# A nanobody against a four-helix bundle protein

The target was a four-helix bundle protein from the Bacillus cereus group.

Target sequence: MIDVKDPVFISYCESLIDKTYKILPLYEEKNVGLASNIESLVIEVFGLHRVIDKLRLSAEYVTLVSTLKALEIYIKEDVISHREIKREVFKCIGLIKKIREVAMQSGE

Starting nanobody, numbered sequentially along the chain: DVQLQASGGGSVQAGGSLRLSCVASQNVSDLDYTGWYRQVPGSQRERVALIILNVPFYAGSVEGRFTISRDNAKNSIYLQMNNLKPEDSAVYYCRASLGGTYWGQGTQVTVSS

In silico complex, binder last:
């Protein structure tokens, strides 16, 4: 298990924020790869619990994985409005920022 | 392969309550996610509620009125429906995922004004 204080993990959170934010333009353009993109992101983020110590205990992390999975389901079923996907995407970004904030404090 | 058995539908007056139940053939804690959907004739099936990693998600039209839950000891998923409205009338389906998607048979909910 790697400690969350690792500067690589903090920098990685910035990458996750960017990937999560990009869900919105993909949705707006009706990109056929959106569902697969979110699915890959779910797999990536869920896999972090095997590498980062204590991460699976975080309510923010569990909510992040659950919300991304919910987005994947909604997109595959074509049952989410633009307002709803925007709300959930910004919720995910807030969760990643919170996880990053905790990681930076742990490095102290 | 997951088998799902839904029950608990019925007729109620507006403002009333119903509780839907769905019994799964797998341990519900082993499922990837579970949920409830509903369908009015002539429309596509719409999401009502999901549980993913113990986190509930609701359609905006039911948030605050419906509660999804599960009971691992009974291998059951529930939908508590309060303050029912005529627009909640539909056939309700439970759903589970374990590598693939599985549906229960529907249970009818009818809400009269």
């Amino acid at each position: 298990m790697i400690d969350v204080k690792d500067p690589v993990f903090i920098s990685y959170c910035e990458s996750l924020i960017d990937k999560t934010y990009k869900i919105l333009p993909l949705y707006e353009e009706k990109n056929v790869g959106l569902a697969s993109n979110i699915e890959s992101l779910v797999i990536e983020v869920f896999g972090l619990h095997r590498v980062i110590d204590k991460l699976r205990l975080s309510a923010e992390y569990v909510t992040l994985v659950s919300t991304l999975k919910a987005l994947e389901i909604y997109i595959k079923e074509d049952v989410i409005s633009h307002r709803e996907i925007k709300r959930e995407v910004f919720k995910c970004i807030g969760l990643i920022k919170k996880i990053r904030e905790v990681a930076m404090q742990s490095g102290e | 392969d997951v088998q799902l058995q839904a029950s608990g539908g019925g007729s109620v007056q507006a403002g009333g309550s119903l509780r839907l139940s769905c019994v799964a053939s797998q341990n519900v804690s082993d499922l990837d996610y579970t949920g409830w959907y509903r369908q009015v004739p002539g429309s596509q099936r719409e999401r009502v509620a999901l549980i993913i990693l113990n986190v509930p998600f609701y359609a905006g039209s039911v948030e605050g009125r419906f509660t999804i839950s599960r009971d691992n000891a009974k291998n059951s998923i529930y939908l508590q429906m309060n303050n029912l409205k005529p627009e909640d009338s539909a056939v309700y389906y439970c759903r589970a995922s374990l590598g693939g998607t599985y549906w229960g048979q529907g249970t009818q909910v009818t809400v009269s004004s």

All structures and binding effects described here are model predictions, and experiments might show something different.

## 1. F57H

The first variant carried F57H in CDR2, and the predicted effect was strongly positive. The starting nanobody could not be placed on the target with confidence. In the variant, H57 lay against S66, T67 and A70 of a target helix and formed a hydrogen bond to S66.

Histidine keeps a flat ring like that of phenylalanine, but is smaller and has nitrogens that can donate or accept hydrogen bonds. That combination probably suited a patch where hydroxyl groups lie beside a small nonpolar side chain. This variant became the working design.

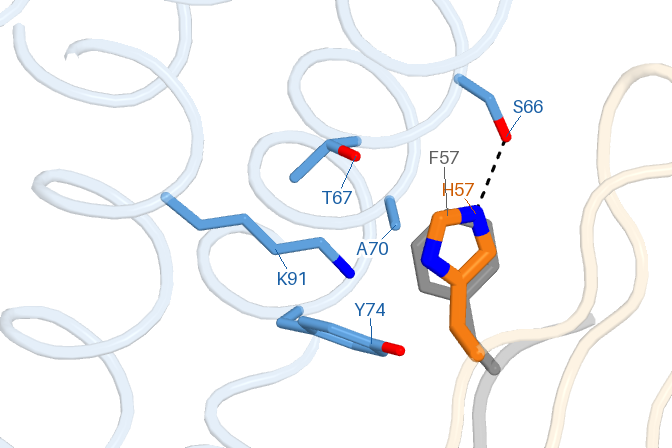
F57H near target S66, T67 and A70, with the old side chain in gray, the new one in orange and target residues in blue. These views use one predicted model apiece and draw its polar contacts as dashes; a bond that most other predictions lack is treated as absent in the text.

## 2. H57Q

H57Q, at the same CDR2 position, was disfavored by the calculation. Glutamine made hydrogen bonds to target S66, T67 and K91 and stayed against T67 and A70, while the nanobody's R47 gained a backbone-to-backbone hydrogen bond with target V79. However, both residue 57 and the nanobody's L53 lost their close fit against S66.

The added hydrogen bonds evidently did not compensate. A rigid polar ring may cover this part of the helix better than a flexible amide, and H57 was retained.

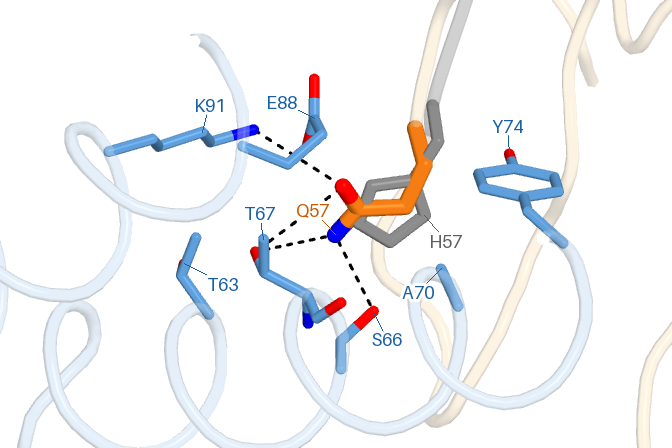
H57Q with target S66, T67, A70 and K91.

## 3. L50W

The CDR2 substitution L50W was predicted to impair binding severely. L50 had rested against target Y74, whereas the tryptophan variant had no reliable modelled position on the target. An indole is hydrophobic but much broader and stiffer than a leucine side chain, and the space beside Y74 may have been unable to take it. The working design kept L50.

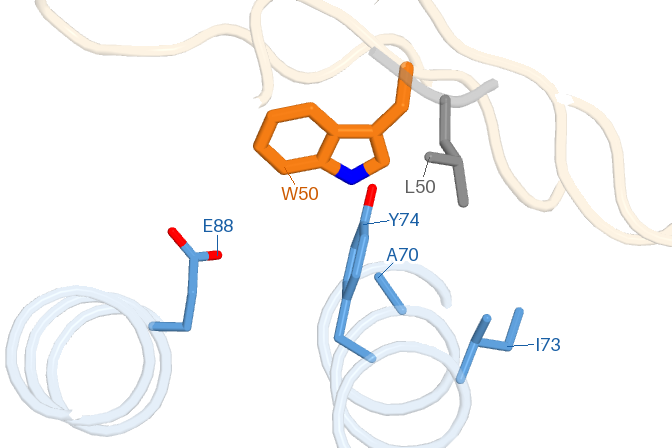
L50W with target A70, I73 and Y74.

## 4. I52L

I52L, also in CDR2, was computed to be favorable. Like isoleucine, leucine touched target S66, K69 and A70 and made a hydrogen bond to S66 through its backbone. Farther away, the nanobody's framework residue R47 gained a backbone hydrogen bond with V79, in a target loop.

Moving the side-chain branch one carbon away from the backbone may have let the nanobody settle a little differently. The contacts did not fully explain the gain, since the same R47 bond had appeared with H57Q. L52 joined H57 in the working design.

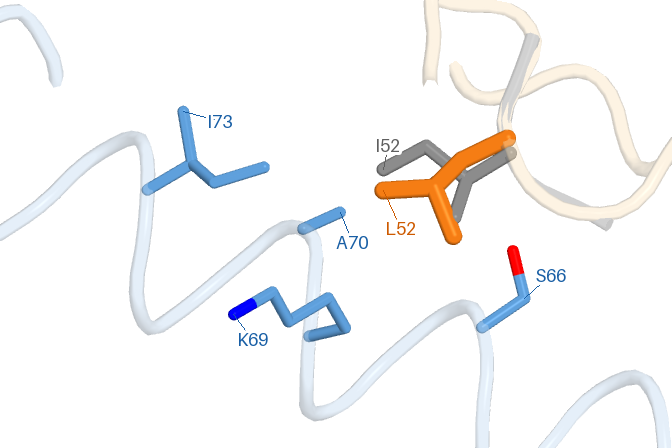
I52L with target S66, K69, A70 and I73.

## 5. L52V

With L52V, predicted binding was essentially unchanged. The shorter valine preserved the backbone hydrogen bond to target S66 and the contacts with K69 and A70, but no longer nestled against S66. The nanobody's Y33 gained a hydrogen bond to target E77 and its L50 reached I73, while its V55 lost contact with T63.

These gains and losses may have roughly cancelled. Because valine branches at the same carbon as isoleucine, the result also cautioned against explaining the previous gain by branching alone. L52 stayed.

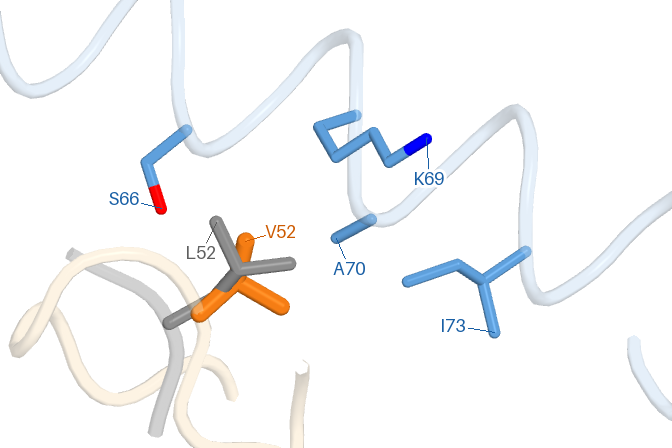
L52V with target S66, K69, A70 and I73.

## 6. V55Y

The calculation strongly disfavored V55Y in CDR2. Valine had fitted against target T63 and S66, which lie about a helical turn apart, and with tyrosine the model could no longer settle on a bound arrangement. A long aromatic side chain was probably too much for a site where a short one already met the helix. The substitution was discarded.

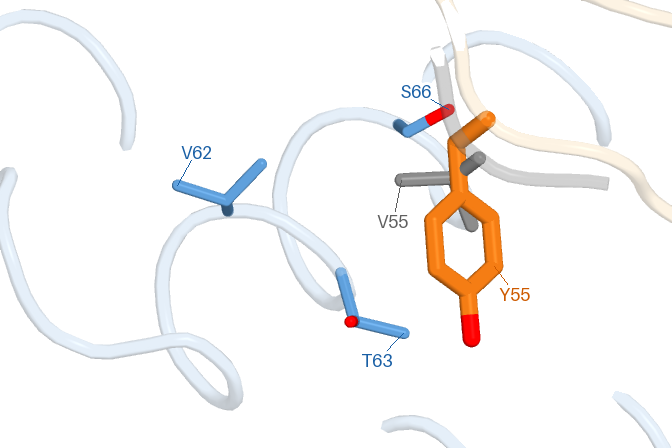
V55Y with target V62, T63 and S66.

## 7. L52W

For L52W, the predicted effect was large and negative. Tryptophan retained the backbone hydrogen bond to target S66 and lay across V65, S66 and K69, giving up leucine's contact with A70. Nearby, the nanobody's Y33 reached target K69, L53 reached V62, and H57 gained a hydrogen bond to the backbone of S66.

The framework meanwhile lost the contact of Y37 with target V79, along with R47's backbone bond to V79 and salt bridge to E88. The bulky indole may have shifted the nanobody on the helix, although these changes alone did not establish the cause of the penalty. The working design was left as it was.

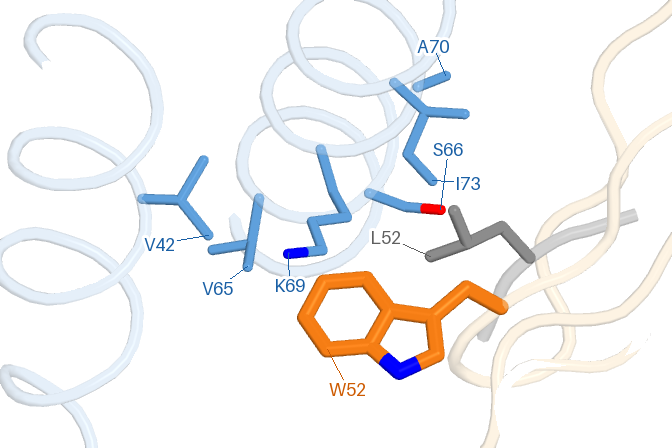
L52W with target V65, S66, K69 and A70.

## 8. G100R

G100R in CDR3 was computed to be about neutral. Neither glycine nor arginine made a persistent contact with the target. Even a large change in size and charge can matter little when the side chain has no partner, which was the likely situation here. G100 was kept.

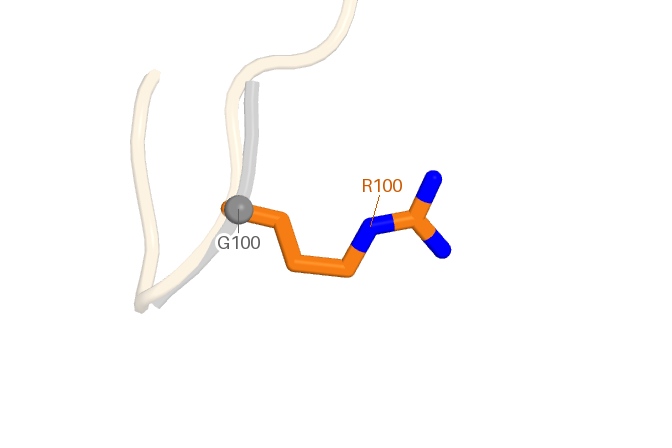
G100R, with no target residue close enough to be drawn.

## 9. A59V

A59V, at the end of CDR2, was predicted to weaken binding greatly. Alanine had only grazed target E84 and R87, whereas valine pressed against E84. At the same time, the nanobody's R47 lost both its backbone hydrogen bond and its close contact with target V79.

Valine's added methyl groups offer nothing to a carboxylate, and they may have held the neighboring framework away from the target loop. A59 remained in the working design.

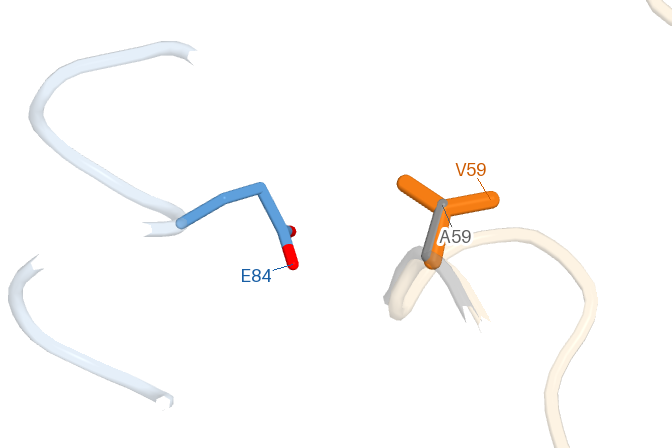
A59V beside target E84.

## 10. A59P

The proline variant A59P was also computed to be highly unfavorable. Like alanine, proline made only glancing contact with target E84 and R87, but the nanobody's R47 no longer rested against V79.

This small change in contacts did not account for so large an effect. Proline removes a backbone NH and restricts the chain's conformation, so it may have disturbed a segment that alanine fitted easily. It was not adopted.

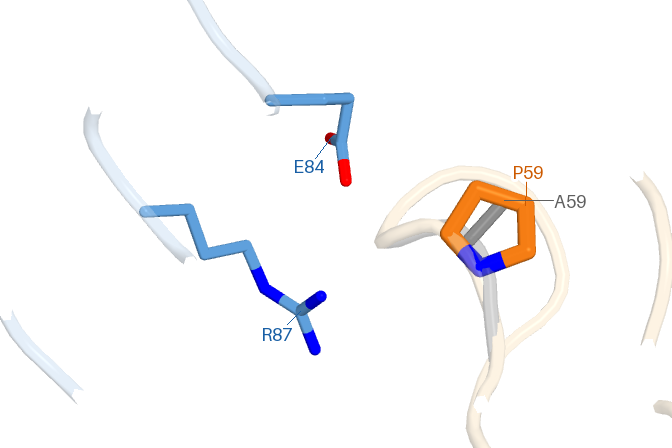
A59P with target E84 and R87.

## 11. L53Q

The predicted effect of L53Q in CDR2 was negative. Leucine had sat against target V65 and S66, while glutamine merely brushed them, and the nanobody's V55 also lost contact with T63.

Target V65 offers a nonpolar surface that suits leucine and gives an amide no hydrogen-bonding partner. Weakening this hydrophobic contact probably loosened the adjoining part of the loop as well. L53 was retained.

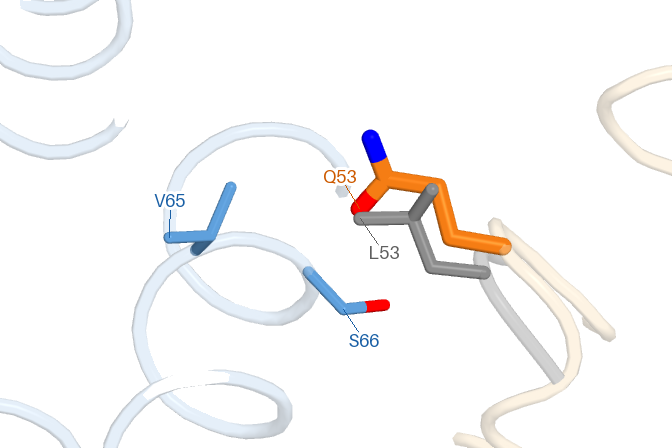
L53Q with target V65 and S66.

## 12. L52F

L52F made no appreciable difference to predicted binding. Phenylalanine kept the backbone hydrogen bond to target S66 and the contacts with S66 and K69, but left A70. The nanobody's Y33, Y37 and L53 gained contacts with target K69, E77 and V62, respectively. Y37 lost V79, and R47 lost its backbone bond to V79 and its salt bridge to E88.

The same framework losses had accompanied L52W, so they could not by themselves explain that variant's penalty. Ring size seemed the likelier distinction, with room for a phenyl group but not an indole. The working design still carried L52.

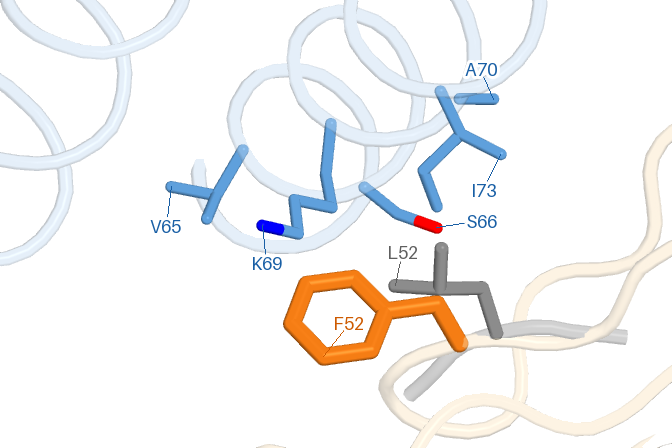
L52F with target V65, S66, K69 and A70.

## 13. L52Y

L52Y was predicted to improve binding. Tyrosine lay against target S66 and K69 rather than A70 and preserved the backbone hydrogen bond to S66. As with phenylalanine, the nanobody's Y33 gained target K69, Y37 moved from V79 to E77, and R47 gave up its V79 backbone bond and E88 salt bridge. In addition, the nanobody's L50 now touched target I73.

An aromatic ring can lie along the aliphatic stem of a lysine, and a hydroxyl may make that ring easier to accommodate near the charged tip or solvent. No hydrogen bond from the hydroxyl was identified, however, so the advantage over phenylalanine remained partly unexplained. The variant with Y52 and H57 became the working design.

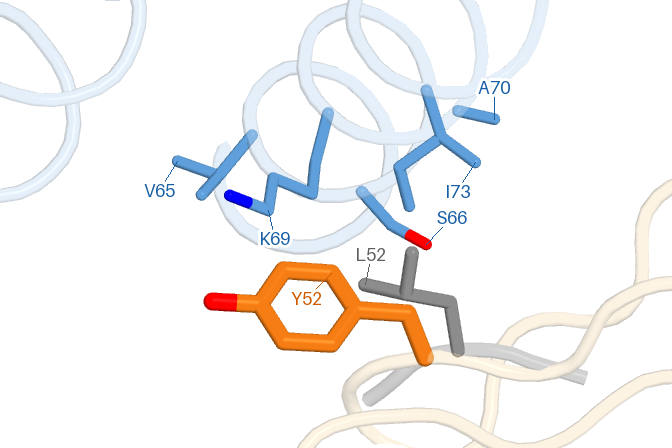
L52Y with target V65, S66, K69 and A70.

## 14. L50F

L50F had a strongly negative predicted effect. Phenylalanine touched the same target residues as leucine, namely A70, I73 and Y74. The losses lay in the nanobody's framework, where Y37 no longer lay against target E77 and R47 drew away from V79 and I80.

Together with L50W, this suggested a hydrophobic site of limited size. An aromatic ring may have acted as a wedge, keeping its own contacts while displacing its neighbors. Leucine was kept.

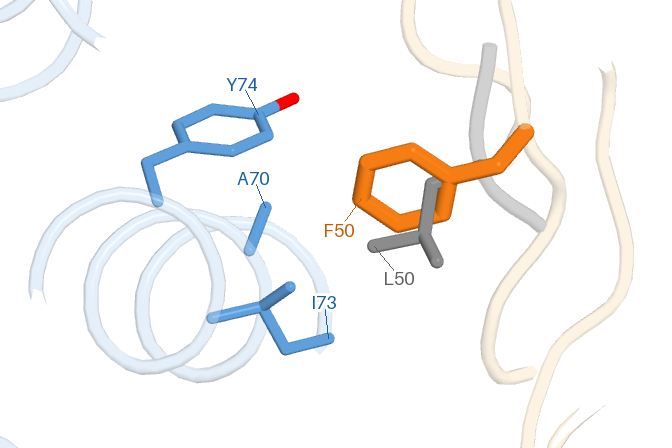
L50F with target A70, I73 and Y74.

## 15. Y52D

Y52D was heavily disfavored by the calculation. Tyrosine had covered target S66 and K69, with its backbone hydrogen-bonded to S66, but the aspartate variant yielded no dependable model of the complex.

An acid beside K69 might have seemed complementary. Yet every residue tolerated at position 52 had offered a nonpolar surface, which aspartate largely lacks, and partly burying a carboxylate is costly. Y52 stayed in place.

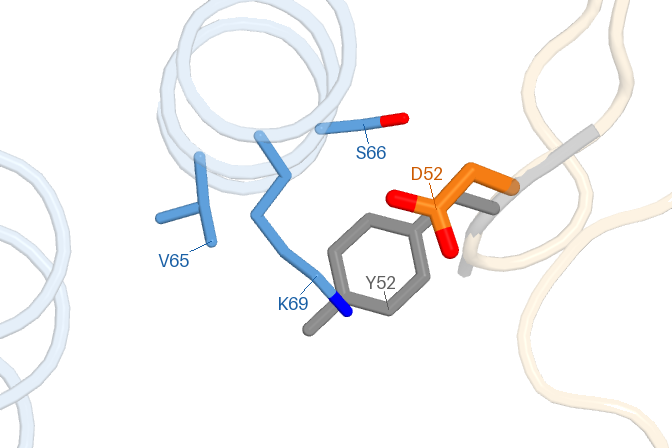
Y52D with target V65, S66 and K69.

## 16. V55D

The substitution V55D was predicted to impair binding substantially. Aspartate remained against target S66 and formed a hydrogen bond to it, but lost valine's contact with T63. The nanobody's L53 also lost touch with target V62.

The new bond probably could not repay the loss of nonpolar contact and the cost of stripping water from a charged group. The working design retained V55.

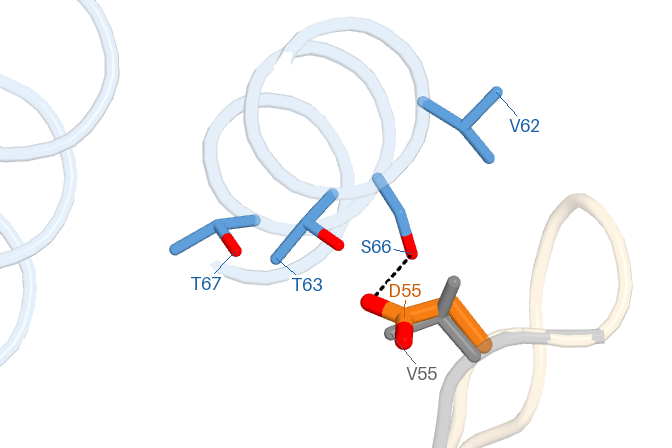
V55D with target V62, T63, S66 and T67.

## 17. H57D

For H57D, the computed effect was markedly unfavorable. Histidine had hydrogen-bonded to both the side chain and backbone of target S66 while resting on S66, T67 and A70. With aspartate, the nanobody's placement became uncertain.

A carboxylate cannot donate a hydrogen bond to a backbone carbonyl, and it covers less surface than a ring. The results with phenylalanine, glutamine and aspartate together suggested that this site needed both histidine's shape and its polarity. H57 was preserved.

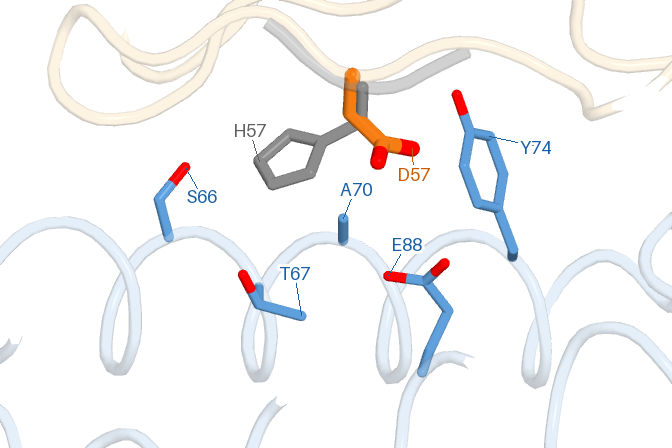
H57D, with the variant laid onto the earlier design's pose, near target S66, T67 and A70.

## 18. A59L

A59L was computed to carry a large penalty. Leucine sat against target E84, which alanine had scarcely reached. The nanobody's Y37 gained contact with target V79 but lost its close fit against E77, while Y33 lost K69 and R47 lost I80.

As with valine, a larger hydrophobic group beside E84 came with losses elsewhere, suggesting that it had pushed the partners out of register. The substitution was rejected.

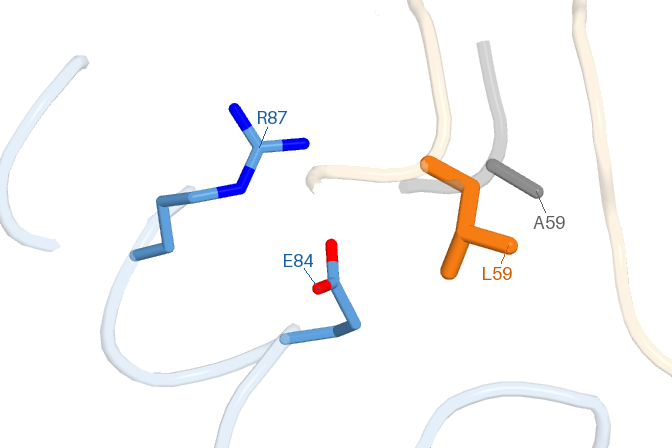
A59L with target E84 and R87.

## 19. V55P

The calculation weighed heavily against V55P. Valine had bridged target T63 and S66, whereas the proline variant could not be confidently positioned. Proline is close to valine in size, so its constraint on the backbone was a more plausible cause than bulk. It may have altered the CDR2 turn that presented residues 52 to 57 to the helix. V55 was retained.

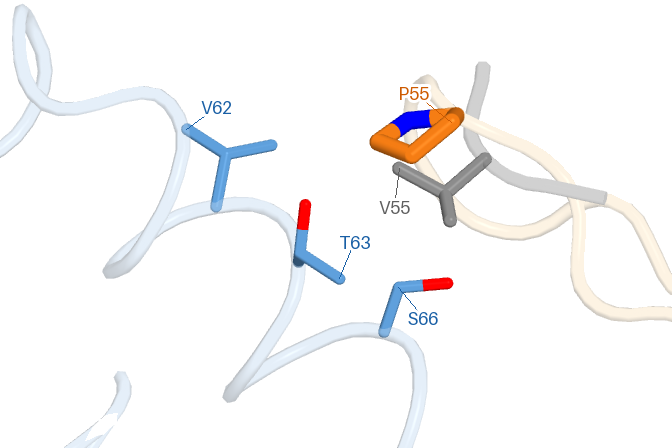
V55P with target V62, T63 and S66.

## The final design and what the target favors

The best design was variant 13, which differed from the start by I52Y/F57H. It was predicted to bind far better than the starting nanobody, with a confidently modelled interface.

Final sequence: DVQLQASGGGSVQAGGSLRLSCVASQNVSDLDYTGWYRQVPGSQRERVALIYLNVPHYAGSVEGRFTISRDNAKNSIYLQMNNLKPEDSAVYYCRASLGGTYWGQGTQVTVSS

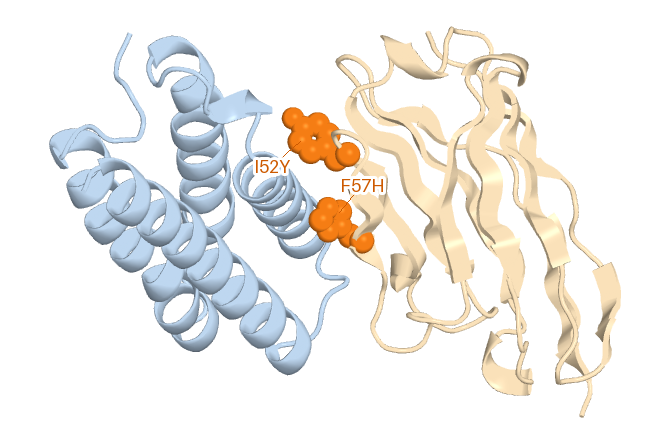
The whole final complex, with the target in pale blue, the nanobody in pale orange and the side chains that differ from the start as orange spheres.

The predictions favored a CDR2 fitted closely along the target helix from V62 to Y74. Histidine was the best residue tried at position 57, combining a compact ring with hydrogen bonds to target S66. Position 52 did best with tyrosine against S66 and K69, though leucine, valine and phenylalanine were tolerated. Modest aliphatic side chains suited the remaining sites: L50 against target A70, I73 and Y74, L53 against V62 and V65, and V55 against T63 and S66. Position 59 favored a small alanine beside target E84.

Other modelled contacts were never tested by substitution. The nanobody's Y33 lay against target K69 and I73, while Y37 and R95 engaged E77 through a hydrogen bond and a salt bridge, respectively. R47 rested on target Y74, V79 and I80 and paired with E84, despite the like charge of R87 nearby. The backbone of nanobody G60 hydrogen-bonded to E84, and nanobody E63 formed a salt bridge with R87.

The calculations argued against aromatic bulk at nanobody positions 50 and 55, tryptophan at 52, aspartate at 52, 55 or 57, glutamine at 53 or 57, proline at 55 or 59, and larger aliphatic groups at 59. Overall, they favored side chains sized to the helix surface, with hydrogen bonds added only where that fit was preserved.